The target was the bacterial mRNA interferase HigB.

Target sequence: MKTGQFQSIAELRTIFPNADKVGKLTVFNIGGNKIRLLAAIHYNRQKIYIREVLTRAEYDKNKWKE

Starting nanobody, numbered sequentially along the chain: QVQLVESGGGSVQAGGSLRLSCAASGRTYSNAIYAWFRQAPGKERENVAVIVTSLDATYYAESVKGRFTISRDNAKNTVYLQMNSLKPEDTAVYYCAALGWDSRYGPYPEADLYWGQGTQVTVSS

Predicted complex (target, then binder):
Amino acid sequence: MKTGQFQSIAELRTIFPNADKVGKLTVFNIGGNKIRLLAAIHYNRQKIYIREVLTRAEYDKNKWKE
Amino acid sequence: QVQLVESGGGSVQAGGSLRLSCAASGRTYSNAIYAWFRQAPGKERENVAVIVTSLDATYYAESVKGRFTISRDNAKNTVYLQMNSLKPEDTAVYYCAALGWDSRYGPYPEADLYWGQGTQVTVSS
């Protein structure tokens, strides 16, 4: 692996490979599926924007969809 | 520019302890996810421990739970992995990674992702 900042999208999936697309968001499963990282990924700019970081319990309540 | 530098690796006998450090230099972030990963020869990389600052939460892989502790020192912008009761199967290169963002920049803050070069941990029987 390289140090410093890299192409954000490819490197994020290398670190957190379990992800699903849900609508316009990408939801990463982190920490043995205990944590959900909800991010908007802009492929044309290779940028990652954070919507929320939730526990699995909070995620399962679906409040973030509202 | 942010750089992550791991330190604290080395050789130790089974039952021993090591403390790994992951120091971030440069820009600081109000929120972050820090993770320690390890990869042994011929094995897949596995997540060892995670700390999520926005949730004030930690996670540990089952193989290290009760033996390893992740912590952070915001004043030094450093994350630690305290490894106790080390076993030969803990032998691996350990990497830290950080995903950082500032919630002050609107509803969708941009995140930056960083990781280090890794530090070798060798546990002999």
């Amino acid at each position: 692996m390289k140090t410093g900042q890299f192409q954000s999208i490819a490197e994020l999936r290398t670190i957190f490979p379990n992800a699903d697309k849900v609508g316009k968001l990408t939801v990463f499963n982190i920490g043995g599926n205990k944590i959900r990282l909800l991010a908007a990924i802009h492929y044309n700019r290779q940028k990652i924007y954070i919507r929320e970081v939730l526990t699995r319990a909070e995620y399962d309540k679906n409040k973030w969809k509202e | 520019q942010v750089q992550l530098v791991e330190s604290g690796g080395g050789s130790v006998q089974a039952g021993g302890s090591l403390r790994l450090s992951c120091a971030a230099s440069g820009r600081t972030y109000s929120n972050a996810i820090y993770a320690w990963f390890r990869q042994a020869p011929g094995k897949e990389r596995e997540n060892v421990a995670v700390i999520v600052t926005s949730l004030d939460a930690t996670y540990y892989a089952e193989s290290v739970k009760g033996r390893f502790t992740i912590s952070r020192d915001n004043a030094k912008n450093t994350v630690y992995l305290q490894m106790n009761s080390l076993k030969p199967e803990d032998t691996a290169v350990y990497y830290c990674a950080a995903l950082g963002w500032d919630s002050r920049y609107g509803p969708y803050p941009e995140a930056d992702l960083y990781w280090g070069q890794g530090t070798q941990v060798t546990v002999s029987s």

All structures and changes in binding described here were predicted by computation, and none was measured.

The first trial made the substitution I33M in CDR1 of the binder. Set against the starting design, which served as the reference, the variant was predicted to be a weaker binder. I33 had rested against target F16, whereas the methionine could not be placed with confidence. A compact, branched side chain may have suited that aromatic ring better than a long, flexible one, although the uncertain placement left this tentative. Isoleucine was retained.

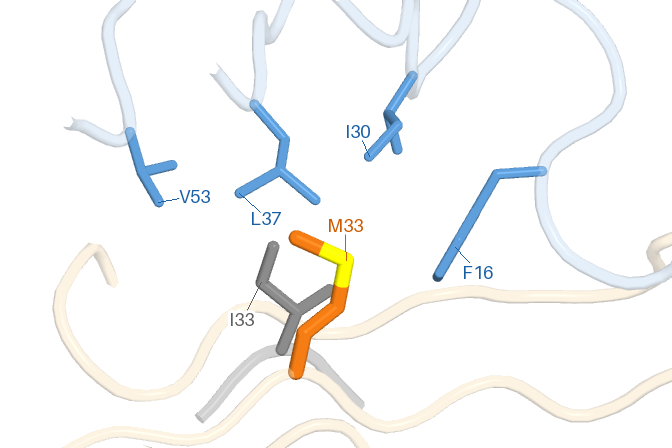
Binder substitution I33M, with the old side chain in gray, the new one in orange, and target F16, I30, L37 and V53 in blue. These views use one predicted model apiece and draw its polar contacts as dashes; the text counts only contacts that most of the models share.

The second trial combined V50M and Y59F in CDR2 with P109G in CDR3. Together they were expected to improve binding, and the variant became the reference. V50 had met only target I30, while the longer methionine also reached F16, plausibly covering more of that nonpolar surface. F59 stayed against target G31 and G32 but gave up the tyrosine's contact with K34. G109 preserved the proline's main-chain hydrogen bond to target I50. Elsewhere, binder V52 gained target V53, while binder A97, L113 and Y114 lost target I15, L12 and Q5, respectively. No single substitution could be credited.

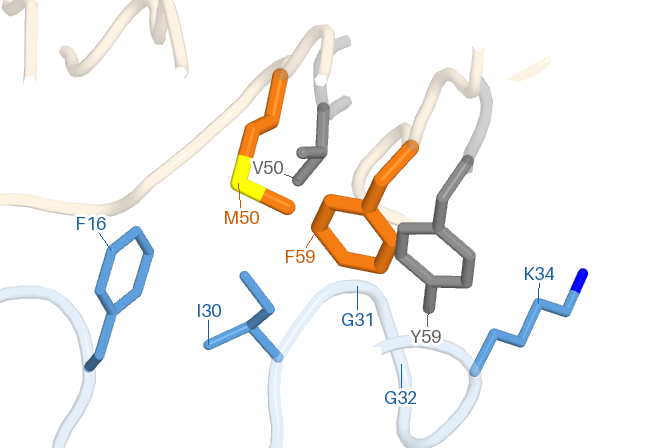
Binder substitutions V50M and Y59F beside target F16, I30, G31, G32 and K34.

When it came to M50L, F59T and G109I, predicted binding to the target got worse. Leucine only grazed target I30 and G31 and lacked the methionine's reach to F16. Threonine kept target G31 but lost G32, and I109 still made the backbone hydrogen bond to target I50. Thinner packing by CDR2 was a likely cause, though a cost from the branched residue at 109 could not be excluded. None of the three was kept.

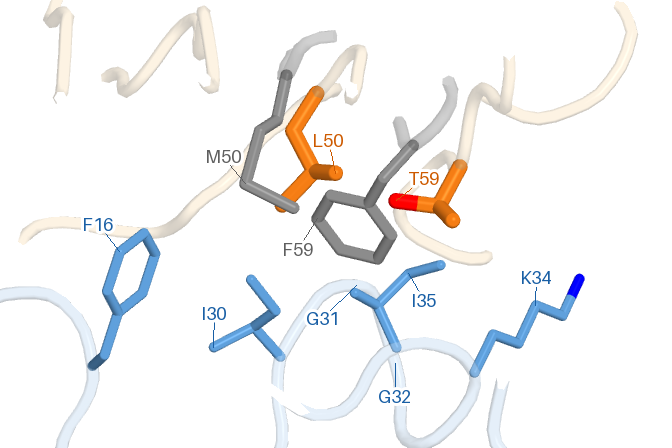
Binder substitutions M50L and F59T with target F16, I30, G31, G32, K34 and I35.

The F59W variant, set against the reference, was modelled as an equivalent binder. Tryptophan lay on target G31 and G32 just as phenylalanine had. Glycines leave their backbone exposed to a flat ring, and the smaller ring apparently covered this patch well enough. F59 stayed.

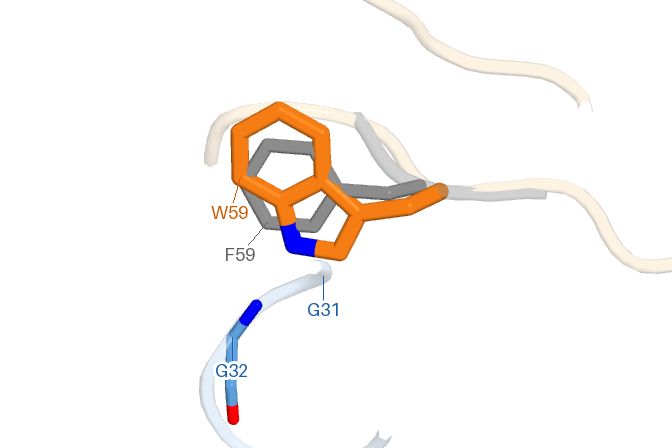
Binder substitution F59W next to target G31 and G32.

F59Y, a return to the starting residue, was expected to leave binding as it was. Both rings contacted target G31 and G32, and the hydroxyl added no new partner, so the reference was unchanged. Because this reversal isolated position 59, it suggested that the gain in the second trial had come from V50M, P109G or the two together.

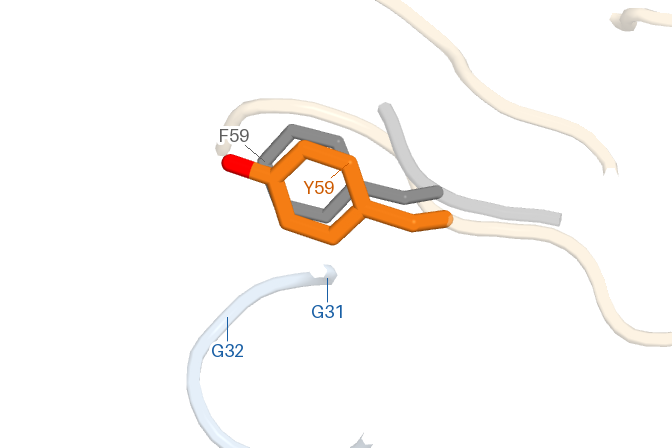
Binder substitution F59Y next to target G31 and G32.

With P107G in CDR3, computed binding stayed where it was. Proline and glycine alike only brushed target I50 and R51, although binder I33 settled against target F16 in the variant. The rigidity of proline seemed to matter little at this peripheral position, and the substitution was not carried forward.

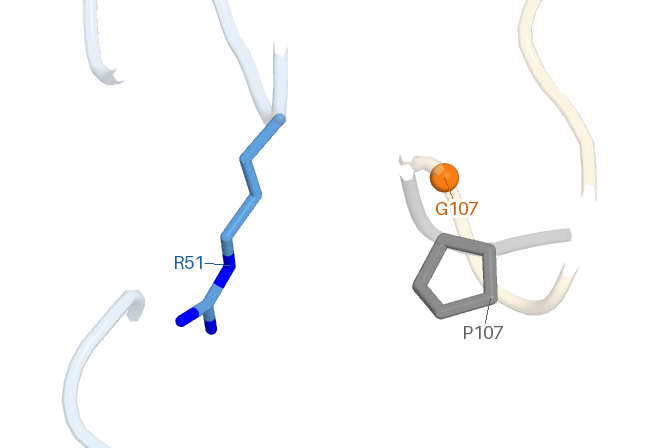
Binder substitution P107G near target R51.

The next trial placed G100M in CDR3. Compared with the reference, this variant was a stronger predicted binder, and it became the new reference. Neither glycine nor methionine made a lasting contact with the target, so direct contacts did not explain the gain. The differences lay elsewhere: binder I33 gained target F16, binder F59 exchanged target G32 for K34 and I35, and binder E110 lost its packing against target K47. Replacing glycine narrows the conformations open to a loop, and the methionine may have acted indirectly by shaping CDR3 and its neighbours.

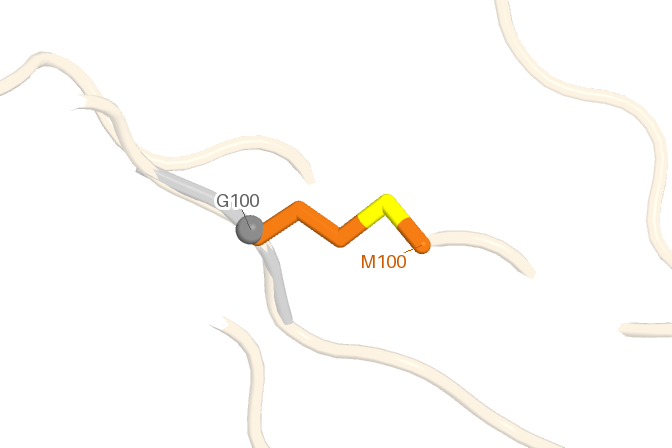
Binder substitution G100M, with no target residue close enough to be drawn.

S54M in CDR2 was expected to make no real difference to binding. Serine had only skimmed target V53, and methionine made fuller contact with it. The nonpolar pairing was chemically reasonable, but its benefit may have been offset by the cost of holding a flexible side chain in place. Serine was retained.

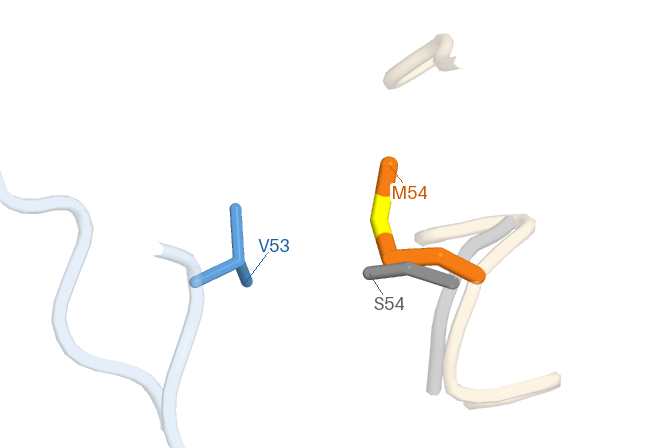
Binder substitution S54M beside target V53.

As for A32T in CDR1, combined with W101F and G109T in CDR3, predicted binding got far worse. Position 32 had no stable contact with the target in either form. F101 still touched target I50 and V53, as tryptophan had, while T109 kept the backbone hydrogen bond to target I50 and also pressed against that residue. Binder L99 gained target F16. The contacts therefore gave no clear account of so large a loss. The smaller ring may have filled the space at 101 less well, or threonine may have strained a backbone shape that glycine allowed. The reference stood.

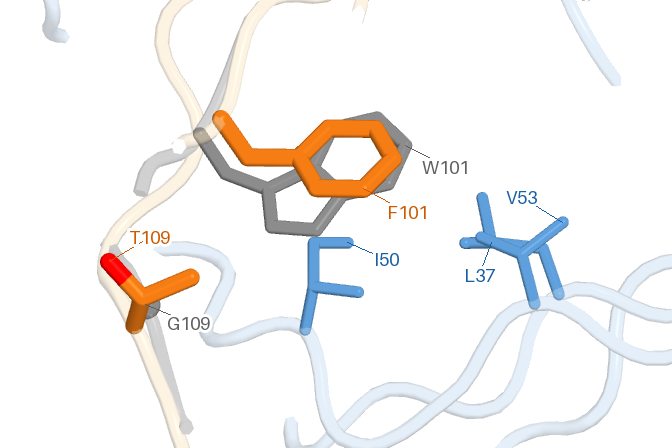
Binder substitutions W101F and G109T with target L37, I50 and V53.

Set against the reference, the CDR3 variant Y108F was predicted to bind equally well. Phenylalanine reproduced the tyrosine's contacts with target L25, A40, Y49 and R51, and binder E110 regained its packing against target K47. This implied that the ring mattered more than the hydroxyl on this part of the target. Y108 remained in the reference.

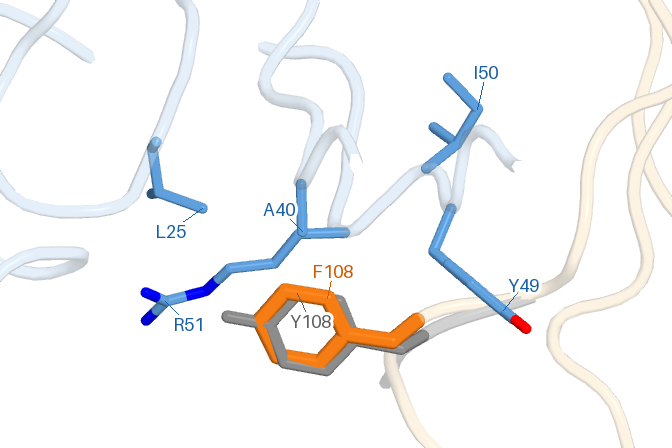
Binder substitution Y108F among target L25, A40, Y49, I50 and R51.

D112R, a charge reversal in CDR3, was expected to leave binding about the same. Aspartate had made only a glancing contact with target F6, and arginine found no consistent partner. Binder E110 gained contact with target K47, while binder I33 lost target F16. Tolerance of opposite charges suggested that position 112 contributed little electrostatically, and the substitution was not adopted.

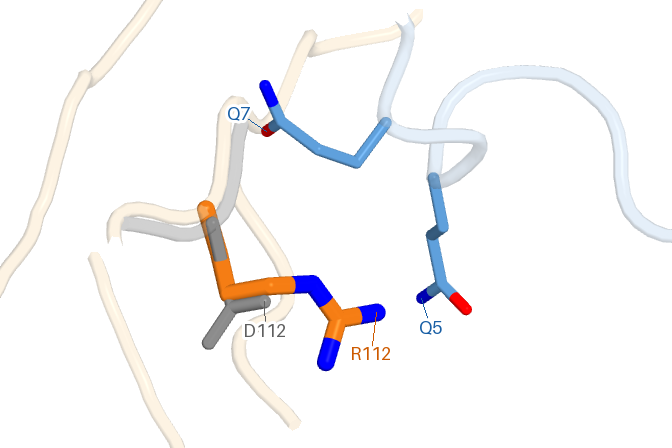
Binder substitution D112R near target Q5 and Q7.

When M50V in CDR2 was joined by L99I and W101F in CDR3, modelled binding became far weaker. Valine lost target F16 and scarcely reached I30. I99 kept the leucine's contact with target L12 and added F16, while F101 held target I50 but lost V53. The changes spread further, as binder I33 lost target F16 and binder Y108 traded target A40 and Y49 for I50 and V53. Shrinking the side chains at both 50 and 101 probably left the hydrophobic surface poorly covered, though the three substitutions could not be weighed separately. All were discarded.

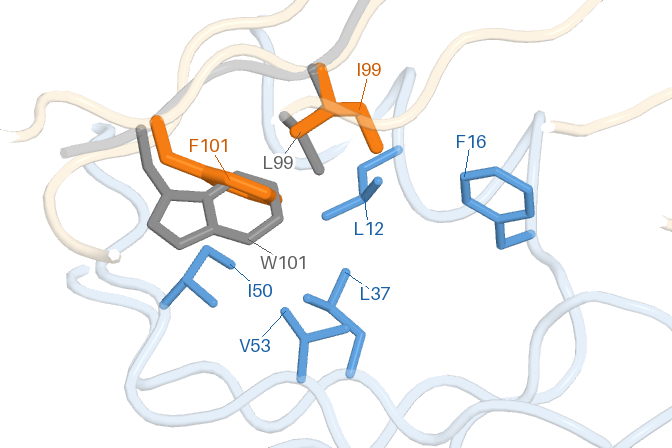
Binder substitutions L99I and W101F with target L12, F16, L37, I50 and V53.

The Y108W variant was computed to be as good a binder as the reference. Tryptophan maintained the contacts with target L25, A40, Y49 and R51 and extended to I50, and binder E110 again met target K47. The wider coverage brought no evident advantage, so tyrosine stayed. Taken with Y108F, the result indicated a site that accepted aromatic rings of different sizes.

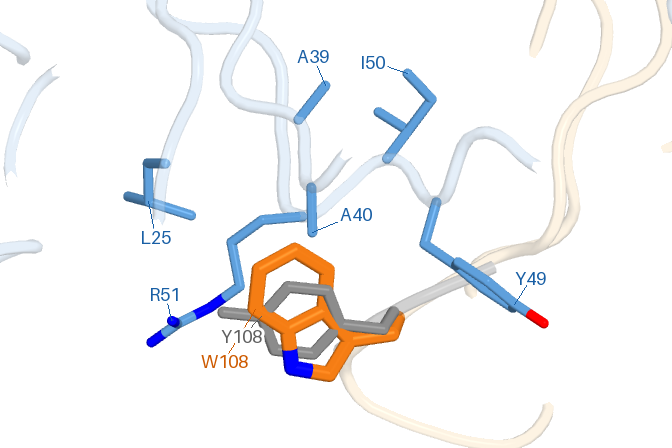
Binder substitution Y108W among target L25, A39, A40, Y49, I50 and R51.

L99A, Y108I and L113I, all in CDR3, were together expected to weaken binding greatly. A99 touched target F16 in place of L12. I108 kept target Y49 and R51 but no longer reached L25 or A40. I113 retained target E11 and exchanged F6 and I15 for L12, and binder E110 gained target K47. The loss of the broad ring at 108 and of nonpolar bulk at 99 were plausible causes, but none of these substitutions was tested alone. The reference was kept.

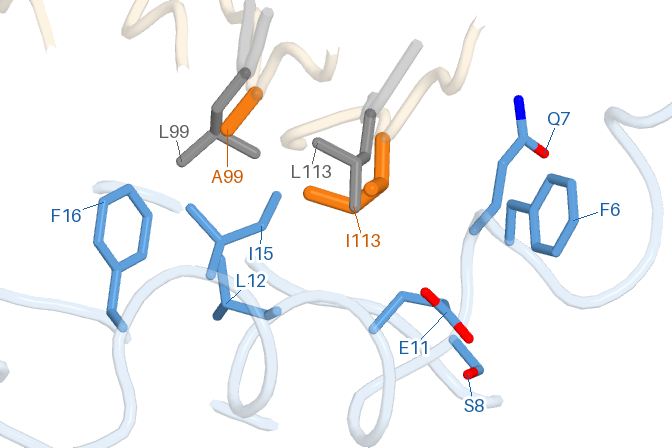
Binder substitutions L99A and L113I with target F6, E11, L12, I15 and F16.

In the case of L113V alone, predicted binding got better, and the variant became the reference. Leucine had contacted target F6, E11 and I15, whereas valine sat against E11 and L12 on the target helix. Around it, binder A97 gained target I15 and binder L99 gained target F16, and in CDR2, F59 gained target I30. The shorter side chain may have let its neighbours settle closer to the helix. Isoleucine had touched the same target residues as valine in the preceding trial, so that loss more likely arose from the accompanying substitutions or from isoleucine's extra bulk.

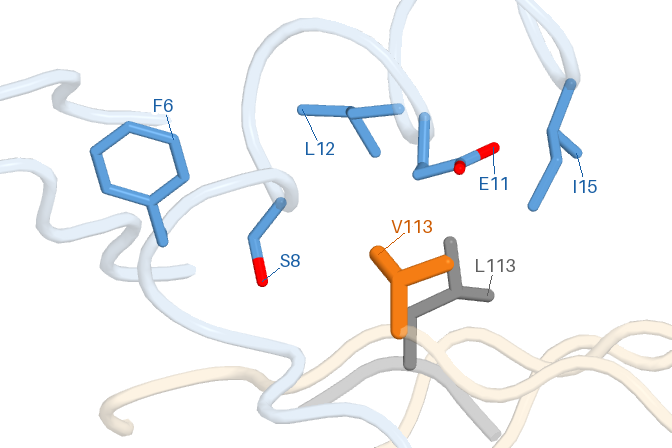
Binder substitution L113V beside target F6, S8, E11, L12 and I15.

The D112N variant, compared with this reference, was an equivalent binder in the prediction. Aspartate had lightly touched target Q5, asparagine made no persistent contact, and binder A97 lost target I15. A neutral side chain thus fared much as the positive one had, again suggesting that position 112 bore little load. Aspartate was retained.

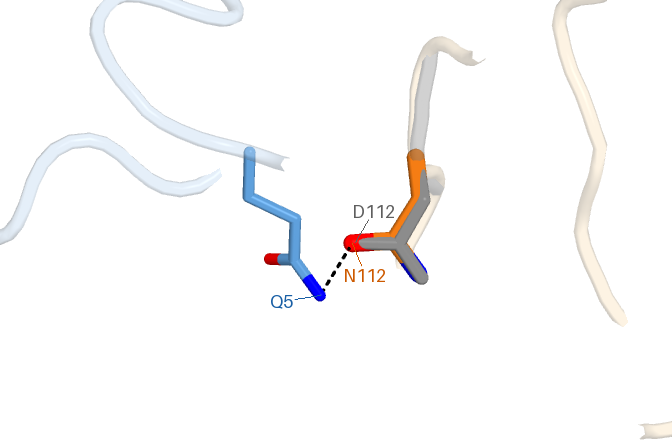
Binder substitution D112N near target Q5.

M50F and V52I in CDR2, together with W101V in CDR3, were expected to weaken binding severely. F50 lay against target I30 and G31 instead of F16, the methionine's partner. I52 contacted target I35 and V53, where valine had only grazed I30 and V53. V101 kept target I50 but lost V53. Binder Y108 picked up target I50, E52 and V53, while binder F59 lost target I30 and binder L99 lost target F16 and L37. The new contacts apparently could not make up for the missing indole and the poorer coverage of target F16, and the variant was dropped. Every variant that replaced W101 had fared far worse, although each carried other substitutions too.

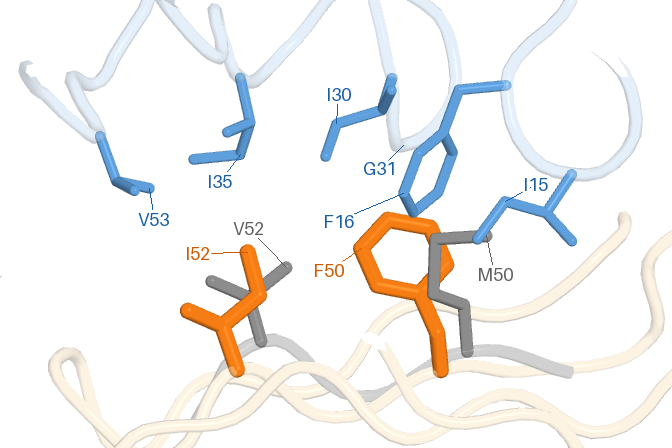
Binder substitutions M50F and V52I with target I15, F16, I30, G31, I35 and V53.

The best design overall carried V50M, Y59F, G100M, P109G and L113V. It was predicted to bind far better than the starting nanobody, and its interface was modelled with confidence.

Final sequence: QVQLVESGGGSVQAGGSLRLSCAASGRTYSNAIYAWFRQAPGKERENVAMIVTSLDATFYAESVKGRFTISRDNAKNTVYLQMNSLKPEDTAVYYCAALMWDSRYGPYGEADVYWGQGTQVTVSS

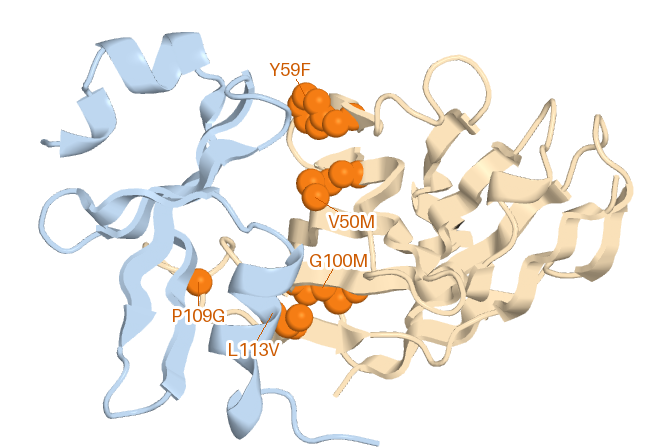
The whole final complex, with the target in pale blue, the binder in pale orange and the side chains that differ from the start as orange spheres.

Overall, the predictions favored a binder that paired its backbone with a strand of HigB and covered the nearby hydrophobic surface closely. Binder G109 and A111 made main-chain hydrogen bonds to target I50 and I48, and binder E110 between them formed a salt bridge with target K47. Tryptophan appeared to be preferred at binder position 101, over target I50 and V53. Position 108 accepted tyrosine, phenylalanine or tryptophan against target A40, Y49 and R51, as did position 59 beside target G31. Binder L55 covered target I35 and V53.

Around target F16, the favored binder residues were isoleucine at 33 and, on the evidence of combined substitutions, methionine at 50 and leucine at 99. On the adjoining helix, binder F37, A97 and W115 met target I15, and the small valine at 113 was preferred to leucine. Methionine was preferred to glycine at 100 despite having no steady contact, while the changes tried at 54, 107 and 112 offered nothing. The predictions argued against methionine at 33 and against combinations that shrank W101, removed the ring at 108, put a branched residue at 109 or drew position 50 away from target F16.